Researcher: The target is the kinase binding protein CGI-121: MDRITCEIHRATARIDDKIAFLHRVRAIADTYETHIILFDADLMAGEKHVRTALEHAYRSYAAGTPIANSLEMEVLLYAAGTRQCLVATNFGIHQGENRLYTCICPPAAGARKELAAVMTFVEEEFGGIDEAKAERLMEAFGITRDELEAVGEDRIAELVLERVALLDVYR

The starting design is a 63-residue minibinder: NIEIVIVLMILRYLIRNVRREIKRLRRSGSSSEDIRIYIKLLKILVKLRREYLKKFVEEIENQ

Computed backbone of the complex, before any changes:
């Protein structure tokens, strides 16, 4: 199976109208014949979480067995480790201030430039997983303190990746 | 590799159930020897879960 190639960018955006923002992003995606997936970086356990969600969703589509009606939603379902679209939307954009992983799949020259009109790309990492983020991830993925202590507190991102992969077992 | 994910799921379940059994034995006033056997089992399961989590992550990185 060929590996999926995506541009993975980090961005910030102030979003006053979520629906209008998504419509504009969709229009850019259609213009450049690509898919643009937006992840709430505050709920993502880093770039590896983004990549593994993308890989699972593309594999699901290649097999002809997607859970969702769109690739964009399928990626969010895997990112969240859930079959429930409503729950998975929490991993996308929100009204107000957003820190985003912005993915362009496949890479598309010019799409990033068009997106710069509605978001600010940043070159610095969003940082590691501090205690507040670890608690958000534990709540979002149903990871207990006992579970985390058993494997080591510095391995929370790995437990999130496990939850993402587990969706293939349950689906 | 779905096999590794299934093993991880099973280990997570077993660890949870062994922890629950240790709590039950402590509340019931069971002998320290009985509790020690379950604690030894828990340590083995945790070690295995750590090893399989490492294998899982390595497999992801090799994709």
């Amino acid at each position: 199976m060929d590996r999926i190639t995506c541009e993975i960018h980090r961005a910030t955006a102030r979003i006053d109208d979520k629906i209008a923002f998504l419509h504009r992003v969709r229009a850019i995606a259609d213009t450049y014949e690509t898919h643009i997936i937006l992840f709430d970086a505050d709920l993502m356990a880093g770039e590896k979480h983004v990549r593994t969600a993308l890989e699972h969703a593309y594999r699901s589509y290649a097999a002809g067995t997607p859970i969702a009606n769109s690739l964009e939603m399928e990626v969010l379902l895997y990112a969240a480790g859930t079959r429930q679209c409503l729950v998975a939307t929490n991993f996308g954009i929100h009204q107000g201030e957003n820190r985003l992983y912005t993915c362009i799949c496949p890479p598309a020259a010019g799409a990033r430039k068009e997106l710069a009109a509605v978001m600010t790309f940043v070159e610095e990492e969003f940082g590691g997983i501090d205690e507040a983020k670890a608690e958000r991830l534990m709540e979002a993925f149903g990871i207990t303190r006992d579970e985390l202590e058993a494997v080591g507190e510095d391995r929370i991102a790995e437990l999130v990746l496990e939850r993402v992969a587990l969706l293939d077992v349950y689906r | 590799n779905i096999e590794i994910v299934i093993v991880l799921m099973i280990l997570r379940y077993l660890i949870r159930n062994v922890r629950r059994e240790i709590k039950r034995l402590r509340r019931s006033g069971s002998s320290s020897e009985d509790i020690r056997i379950y604690i030894k089992l828990l340590k083995i399961l945790v070690k295995l879960r750590r090893e399989y989590l490492k294998k899982f992550v390595e497999e992801i990185e090799n994709q």

Where does it sit?

Modeller: Its two helices lie against a mostly helical site. The target offers an acidic cluster (Asp146, Glu147, Glu149, Glu158, Glu162), basic Arg155 and Arg163, and hydrophobic surface from Ala150, Val151, Leu159, Leu161, Ala165, Leu166 and Val169. All structures and binding effects here are a prediction model's estimates, and none is measured. Each round is compared with the template, the best design so far.

Researcher: What does L8Y+R19G do?

Modeller: Computed binding goes down sharply. In the binder's first helix, Leu8 rests on target Glu162 and Arg19 on target Asp146. The variant has no reliable pose, so the cause is unclear, though glycine both removes a side chain and tends to weaken helices.

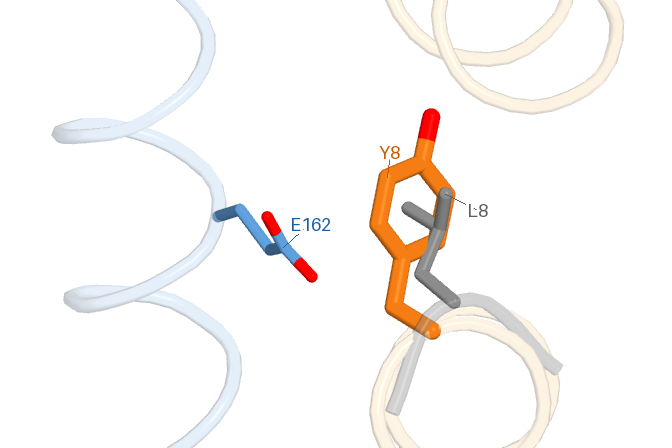
L8Y near target Glu162, overlaid on the earlier pose, with the old side chain gray, the new one orange and target residues blue. Each close-up shows one of several predicted models, with close polar atoms joined by dashes; some don't hold up in repeat predictions, and the text doesn't count them.

Researcher: And R12K+R19W?

Modeller: It is predicted to be very harmful, with no dependable placement. Binder Arg12 forms a salt bridge with target Glu162. Lysine keeps the charge but offers fewer hydrogen bonds, while tryptophan removes a positive charge beside target Asp146. Either could matter.

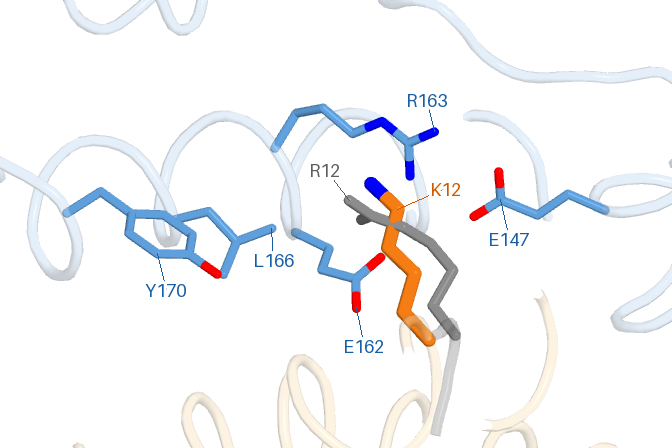
R12K among target Glu147, Glu162 and Arg163.

Researcher: What about I2F+M9D+L53R+E61D?

Modeller: Computed binding drops steeply, and the pose is uncertain. Binder Met9 covers target Leu166, Val169 and Tyr170, and Leu53, in the second helix, touches target Val151 and Arg155. Putting charges into both packing positions is plausibly costly.

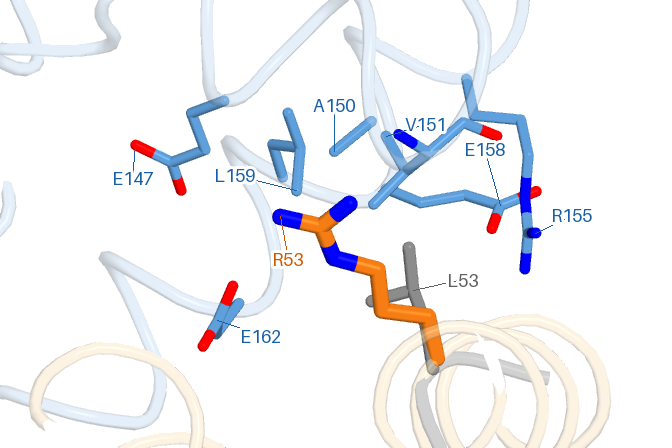
L53R overlaid on the earlier pose, near target Val151, Arg155 and Glu158.

Researcher: How does R49F+K54D+I60M fare?

Modeller: Computed binding goes up, and this becomes the template. Binder Arg49 bridged to target Glu147 and Glu162 but sat near the like charge of Arg163; phenylalanine instead packs against target Val151 and Leu159. Binder Lys54 only grazed target Arg155, whereas aspartate forms a salt bridge with it. Binder Met60 keeps target Leu161 and lets go of Lys48. Hydrophobic packing and better matched charges may both contribute.

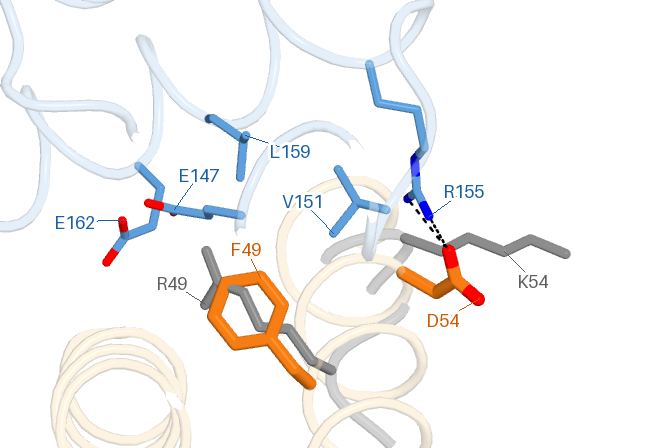
R49F and K54D with target Val151, Arg155 and Leu159.

Researcher: Then R12K+D54Y+Q63P?

Modeller: The set is predicted to be very harmful and yields no trustworthy pose. It alters binder Arg12, now bridging target Glu147 and Glu162, removes the charge paired with target Arg155, and replaces binder Gln63, which had a backbone hydrogen bond to target Arg3.

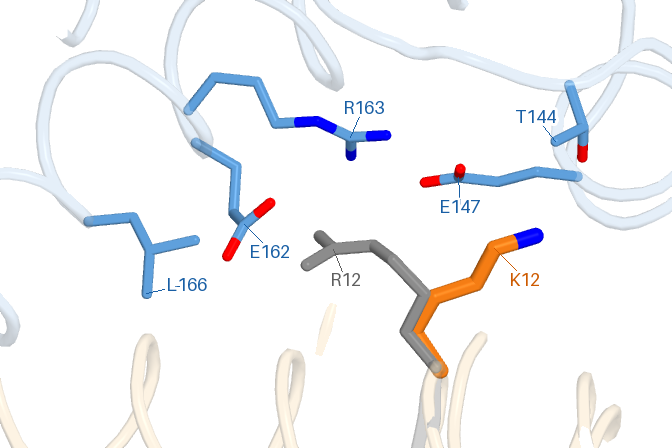
R12K overlaid on the earlier pose, beside target Glu147 and Glu162.

Researcher: What happens with I15M+V46K?

Modeller: It is predicted to be helpful, and both changes enter the template. Binder Val46 only touched target Ala150; lysine keeps that contact and reaches target Asp146 and Glu149 with salt bridges. Binder Met15 brushes target Asp146 and Glu147, where isoleucine had no steady contact. Binder Arg19 also gains a bridge to Asp146. More positive charge at this acidic edge is a likely explanation, though the changes come together.

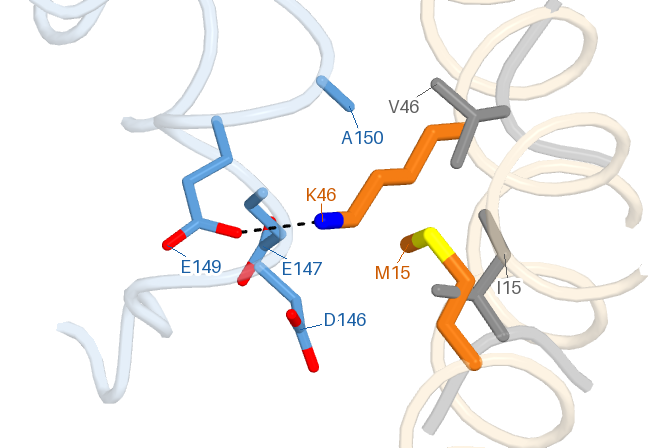
V46K and I15M beside target Asp146, Glu147, Glu149 and Ala150.

Researcher: And R50Y+F56N?

Modeller: Computed binding falls a long way, leaving no credible pose. Binder Arg50 had hydrogen-bonded to the backbone of target Ala150, and Phe56 had covered target Leu161, Glu162 and Ala165. Small, polar asparagine probably cannot replace that ring, and tyrosine may fit poorly.

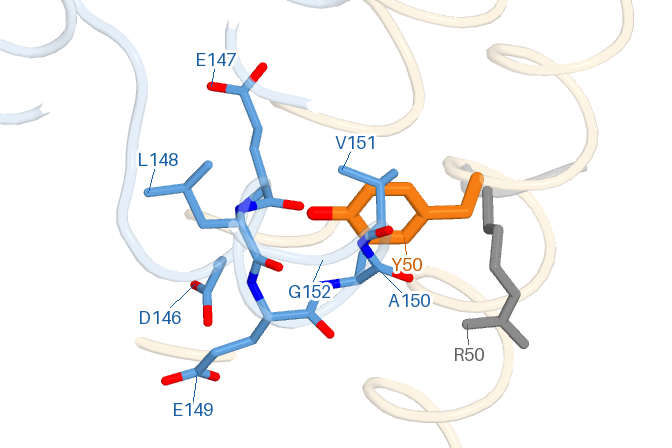
R50Y overlaid on the earlier pose, near target Ala150 and Val151.

Researcher: What about L8E+R12Q?

Modeller: Computed binding goes far down, again without a settled pose. Binder position 8 brings a negative charge toward target Glu162 just as position 12 loses the positive charge that paired with it. Both seem ill suited to an acidic patch.

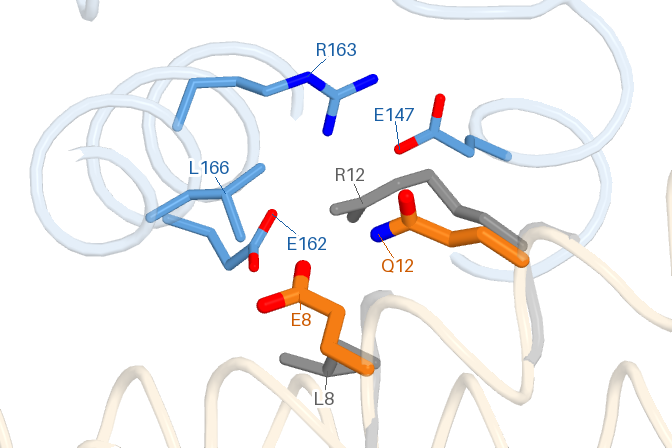
R12Q and L8E overlaid on the earlier pose, near target Glu147 and Glu162.

Researcher: How about R50M+E61A?

Modeller: It is predicted to be harmless, with no clear gain, so the template stays. Binder Met50 still packs against target Val151 but loses the hydrogen bond to Ala150, and binder Glu61 had only skimmed target Lys48. Neither lost contact seems essential.

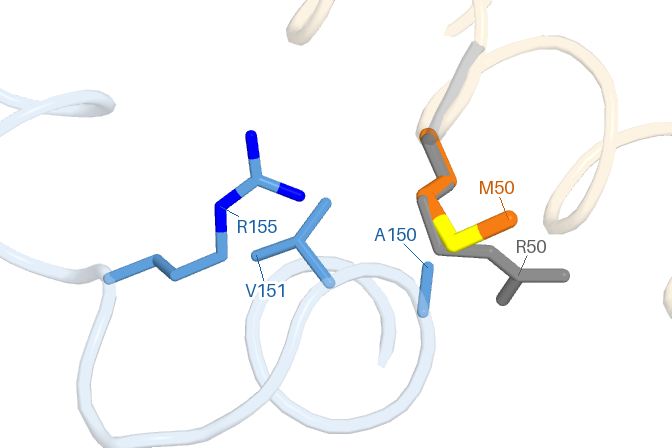
R50M with target Ala150, Val151 and Arg155.

Researcher: What comes of V5N+R16D+D54Y+V57H?

Modeller: Computed binding goes down heavily. Binder position 5 leaves target Ala165 and Leu166 for Val169, Tyr54 forfeits the bridge to target Arg155, and Asp16 just brushes target Thr144. Binder His57 gains a backbone hydrogen bond at target Glu158 and touches Leu161, but binder Phe56 and Met60 lose that leucine. The new contacts apparently do not compensate.

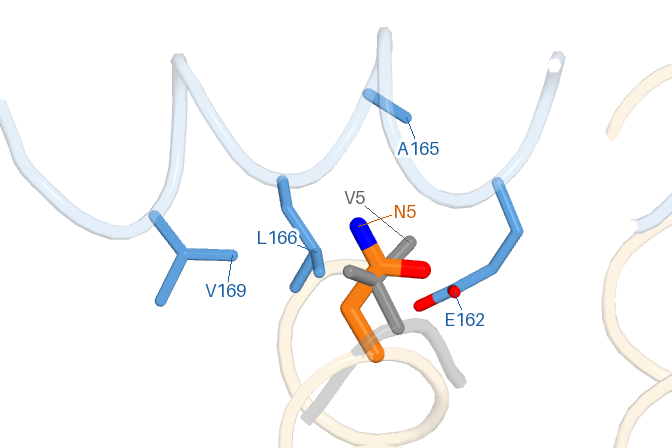
V5N near target Ala165, Leu166 and Val169.

Researcher: And R12Q+R19Q+F56H?

Modeller: These are predicted to be very harmful, and the binder sits differently. Its glutamines lose the arginines' salt bridges: Gln12 moves to target Leu166 and Tyr170, and Gln19 hydrogen-bonds to target Thr144. Binder His56 trades the patch around target Leu161 for Asp168 and Val169. The replaced residues may have held the original orientation.

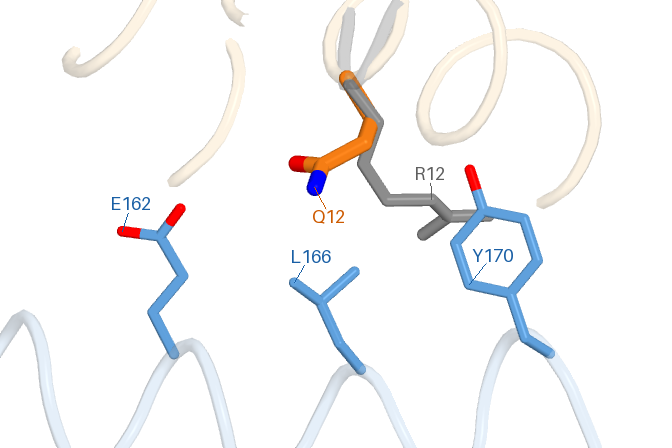
R12Q with target Glu162, Leu166 and Tyr170, the old binder overlaid on the new pose.

Researcher: What about K46E+R50I+D54I+E61K?

Modeller: Computed binding drops greatly, and the pose shifts. Binder Glu46 has no steady contact where lysine bridged target Asp146 and Glu149. Both new isoleucines touch target Ala150, while target Arg155 loses its aspartate partner and faces binder Lys61. Mismatched charges are a likely cause.

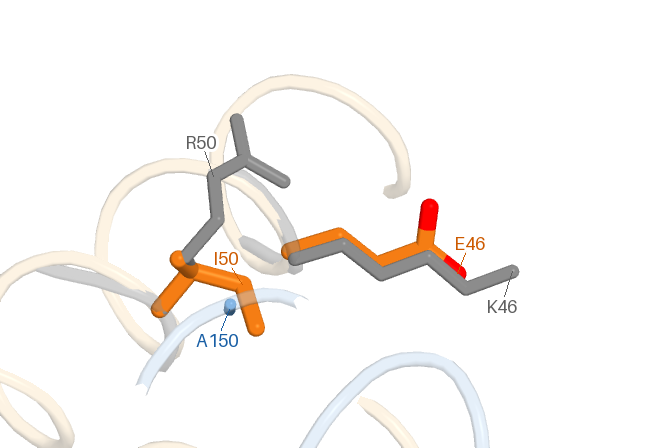
R50I and K46E near target Ala150, the old binder overlaid on the new pose.

Researcher: How does L8I+V18A+D34A+R50K do?

Modeller: Computed binding goes up, making this the template. Binder Ile8 touches target Glu162 as leucine did, and positions 18 and 34 have no steady target contact before or after. Binder Lys50 keeps target Val151, loses Ala150 and approaches the like charge of Arg155. Binder Arg16 gains a salt bridge to target Glu147, and alanine generally favors helices, but the contacts do not clearly explain the gain.

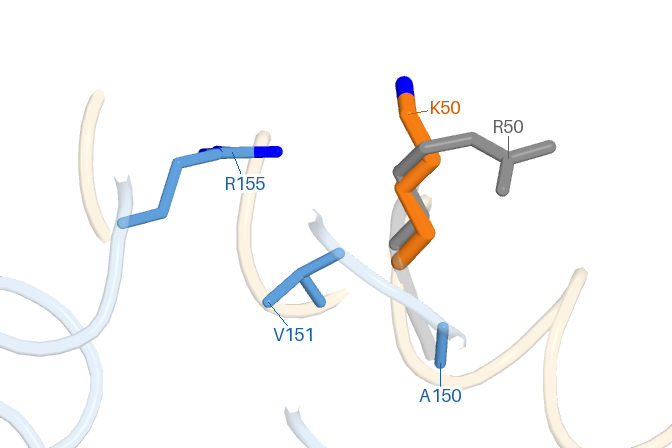
R50K beside target Ala150, Val151 and Arg155.

Researcher: Then R16E+L42P+F49Y+L53F?

Modeller: The combination is predicted to be very harmful. Binder Tyr49 adds a hydrogen bond to target Glu147, and Phe53 spreads onto target Arg155 and Glu162. However, binder Glu16 loses arginine's bridge to Glu147 and its bond to the backbone of target Gly142. Binder Pro42 loses target Asp146 and may distort the second helix.

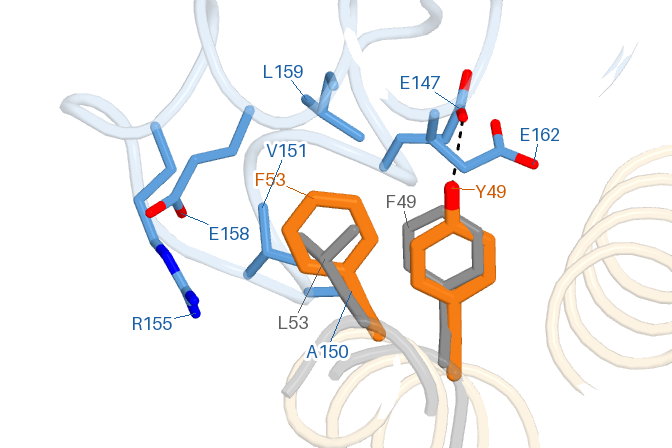
L53F and F49Y with target Glu147, Val151, Leu159 and Glu162.

Researcher: And V5T+R12H+V57T?

Modeller: Computed binding falls sharply, with a different pose. Binder His12 hydrogen-bonds to target Glu162 but makes neither of arginine's salt bridges, perhaps because it is shorter and mostly neutral. Binder Thr5 moves from target Ala165 and Leu166 to Val169, and Thr57 from target Glu158 to Arg59.

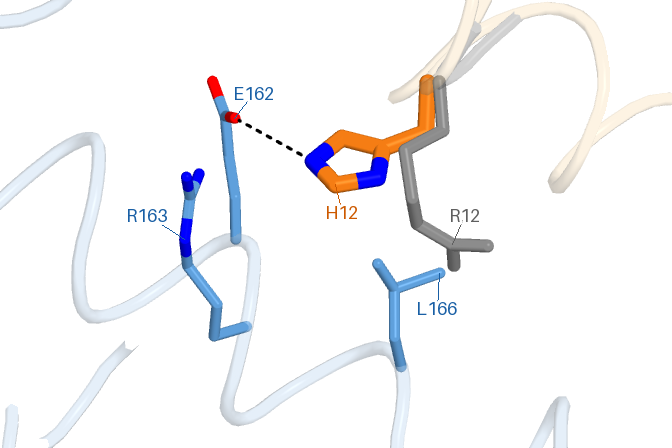
R12H near target Glu162, Arg163 and Leu166, the old binder overlaid on the new pose.

Researcher: What does R12W+R19H+L42R do?

Modeller: It is predicted to be very harmful. Binder Arg42 gains a bridge to target Asp146, but His19 loses one there. Binder Trp12 hydrogen-bonds to target Glu147 without forming either salt bridge, and binder Arg16 loses its bridge too. One new charge pair seems too little to repay these losses.

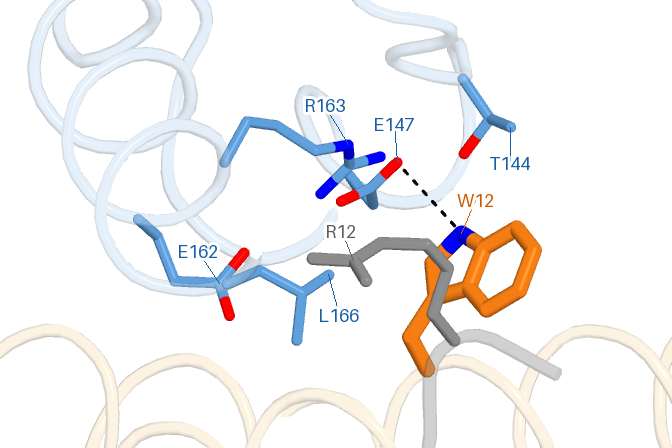
R12W among target Glu147, Glu162 and Arg163.

Researcher: What about V5K+F49W+F56H?

Modeller: Computed binding goes down a great deal, and the binder shifts. Its Lys5 bridges to target Asp168, and Trp49 hydrogen-bonds to target Glu162. Yet binder His56 loses target Leu161 and Glu162, and binder Ile2 and Ile6 leave target Val169. The polar gains may come at the expense of hydrophobic fit.

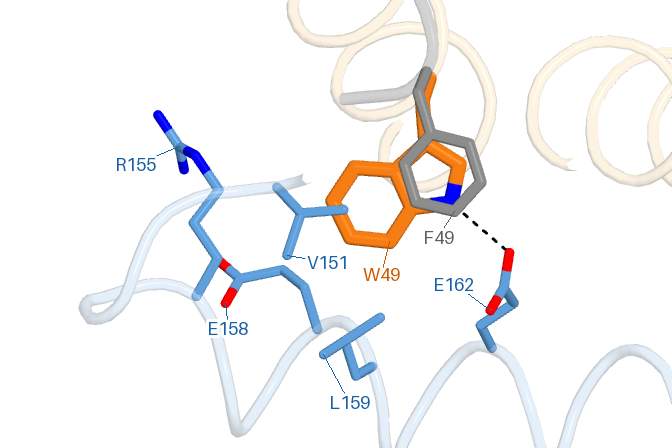
F49W with target Val151, Leu159 and Glu162, the old binder overlaid on the new pose.

Researcher: And I8Y+L42H+V57K+M60W?

Modeller: This is predicted to be very harmful, although every new residue adds an interaction. Binder Tyr8 and His42 hydrogen-bond to target Glu162 and Asp146 respectively, Lys57 bridges to target Glu158, and Trp60 extends onto target Glu162 and Ala165. Meanwhile binder Ile2 and Val5 lose their hydrophobic partners, so the added bulk may be prying the first helix away.

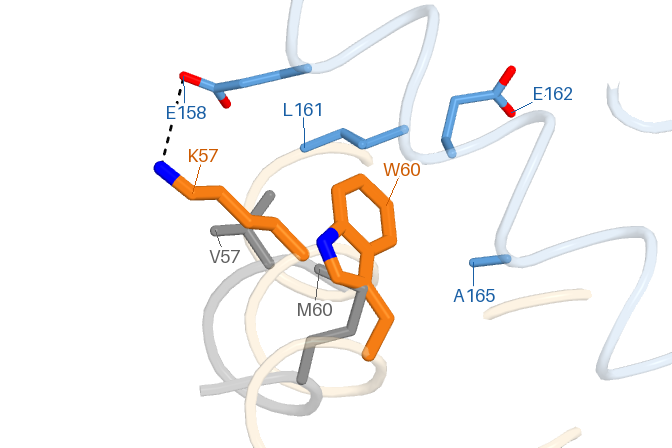
M60W and V57K near target Glu158, Leu161 and Ala165, the old binder overlaid on the new pose.

Researcher: How does M15E+D54Y+F56H fare?

Modeller: Computed binding goes down steeply, and no pose is convincing. Binder position 15 turns acidic where it faced target Asp146 and Glu147, position 54 loses its charge opposite target Arg155, and position 56 becomes more polar over target Leu161. Any of these could contribute.

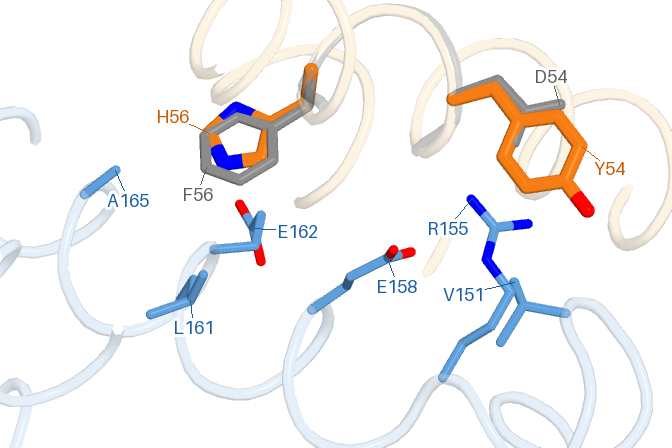
F56H and D54Y overlaid on the earlier pose, near target Arg155, Leu161 and Ala165.

Researcher: Which design is best overall?

Modeller: The one carrying R49F+K54D+I60M, I15M+V46K and L8I+V18A+D34A+R50K. Its computed binding is far above the start's, and its interface is confidently predicted. Its sequence is: NIEIVIVIMILRYLMRNARREIKRLRRSGSSSEAIRIYIKLLKILKKLFKEYLDKFVEEMENQ

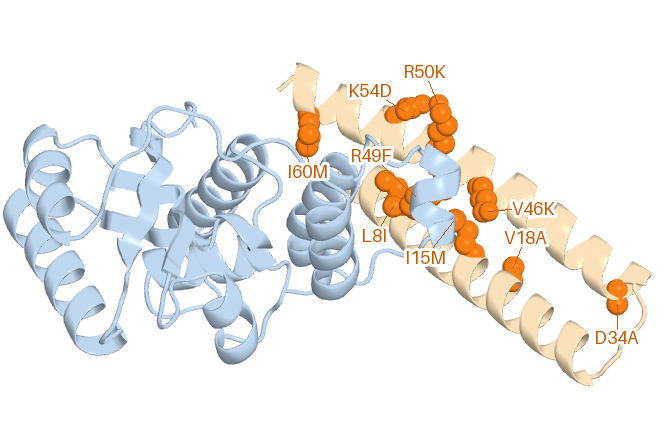
The whole final complex, target pale blue and binder pale orange, with side chains that differ from the start as orange spheres.

Researcher: What does this target want from a binder?

Modeller: The predictions favor matched charges around a hydrophobic core, although no change is isolated. Binder Arg12, Arg16, Arg19 and Lys46 meet the target's acidic Asp146, Glu147, Glu149 and Glu162, while binder Asp54 pairs with target Arg155. Every round replacing Arg12, even with lysine, is predicted to be very harmful, as is every round replacing Asp54 or Phe56.

For packing, they favor binder Phe49 and Leu53 on target Val151 and Leu159, and binder Phe56 and Met60 on target Leu161. The binder's Ile2, Val5, Ile6 and Met9 cover the stretch from target Ala165 to Tyr170 and appear best kept nonpolar. Binder position 50 accepts arginine, methionine or lysine, all long and flexible.

They disfavor acids facing the acidic cluster, polar residues on the hydrophobic patches, proline or glycine within the helices, and larger side chains that gain contacts locally while existing packing is lost.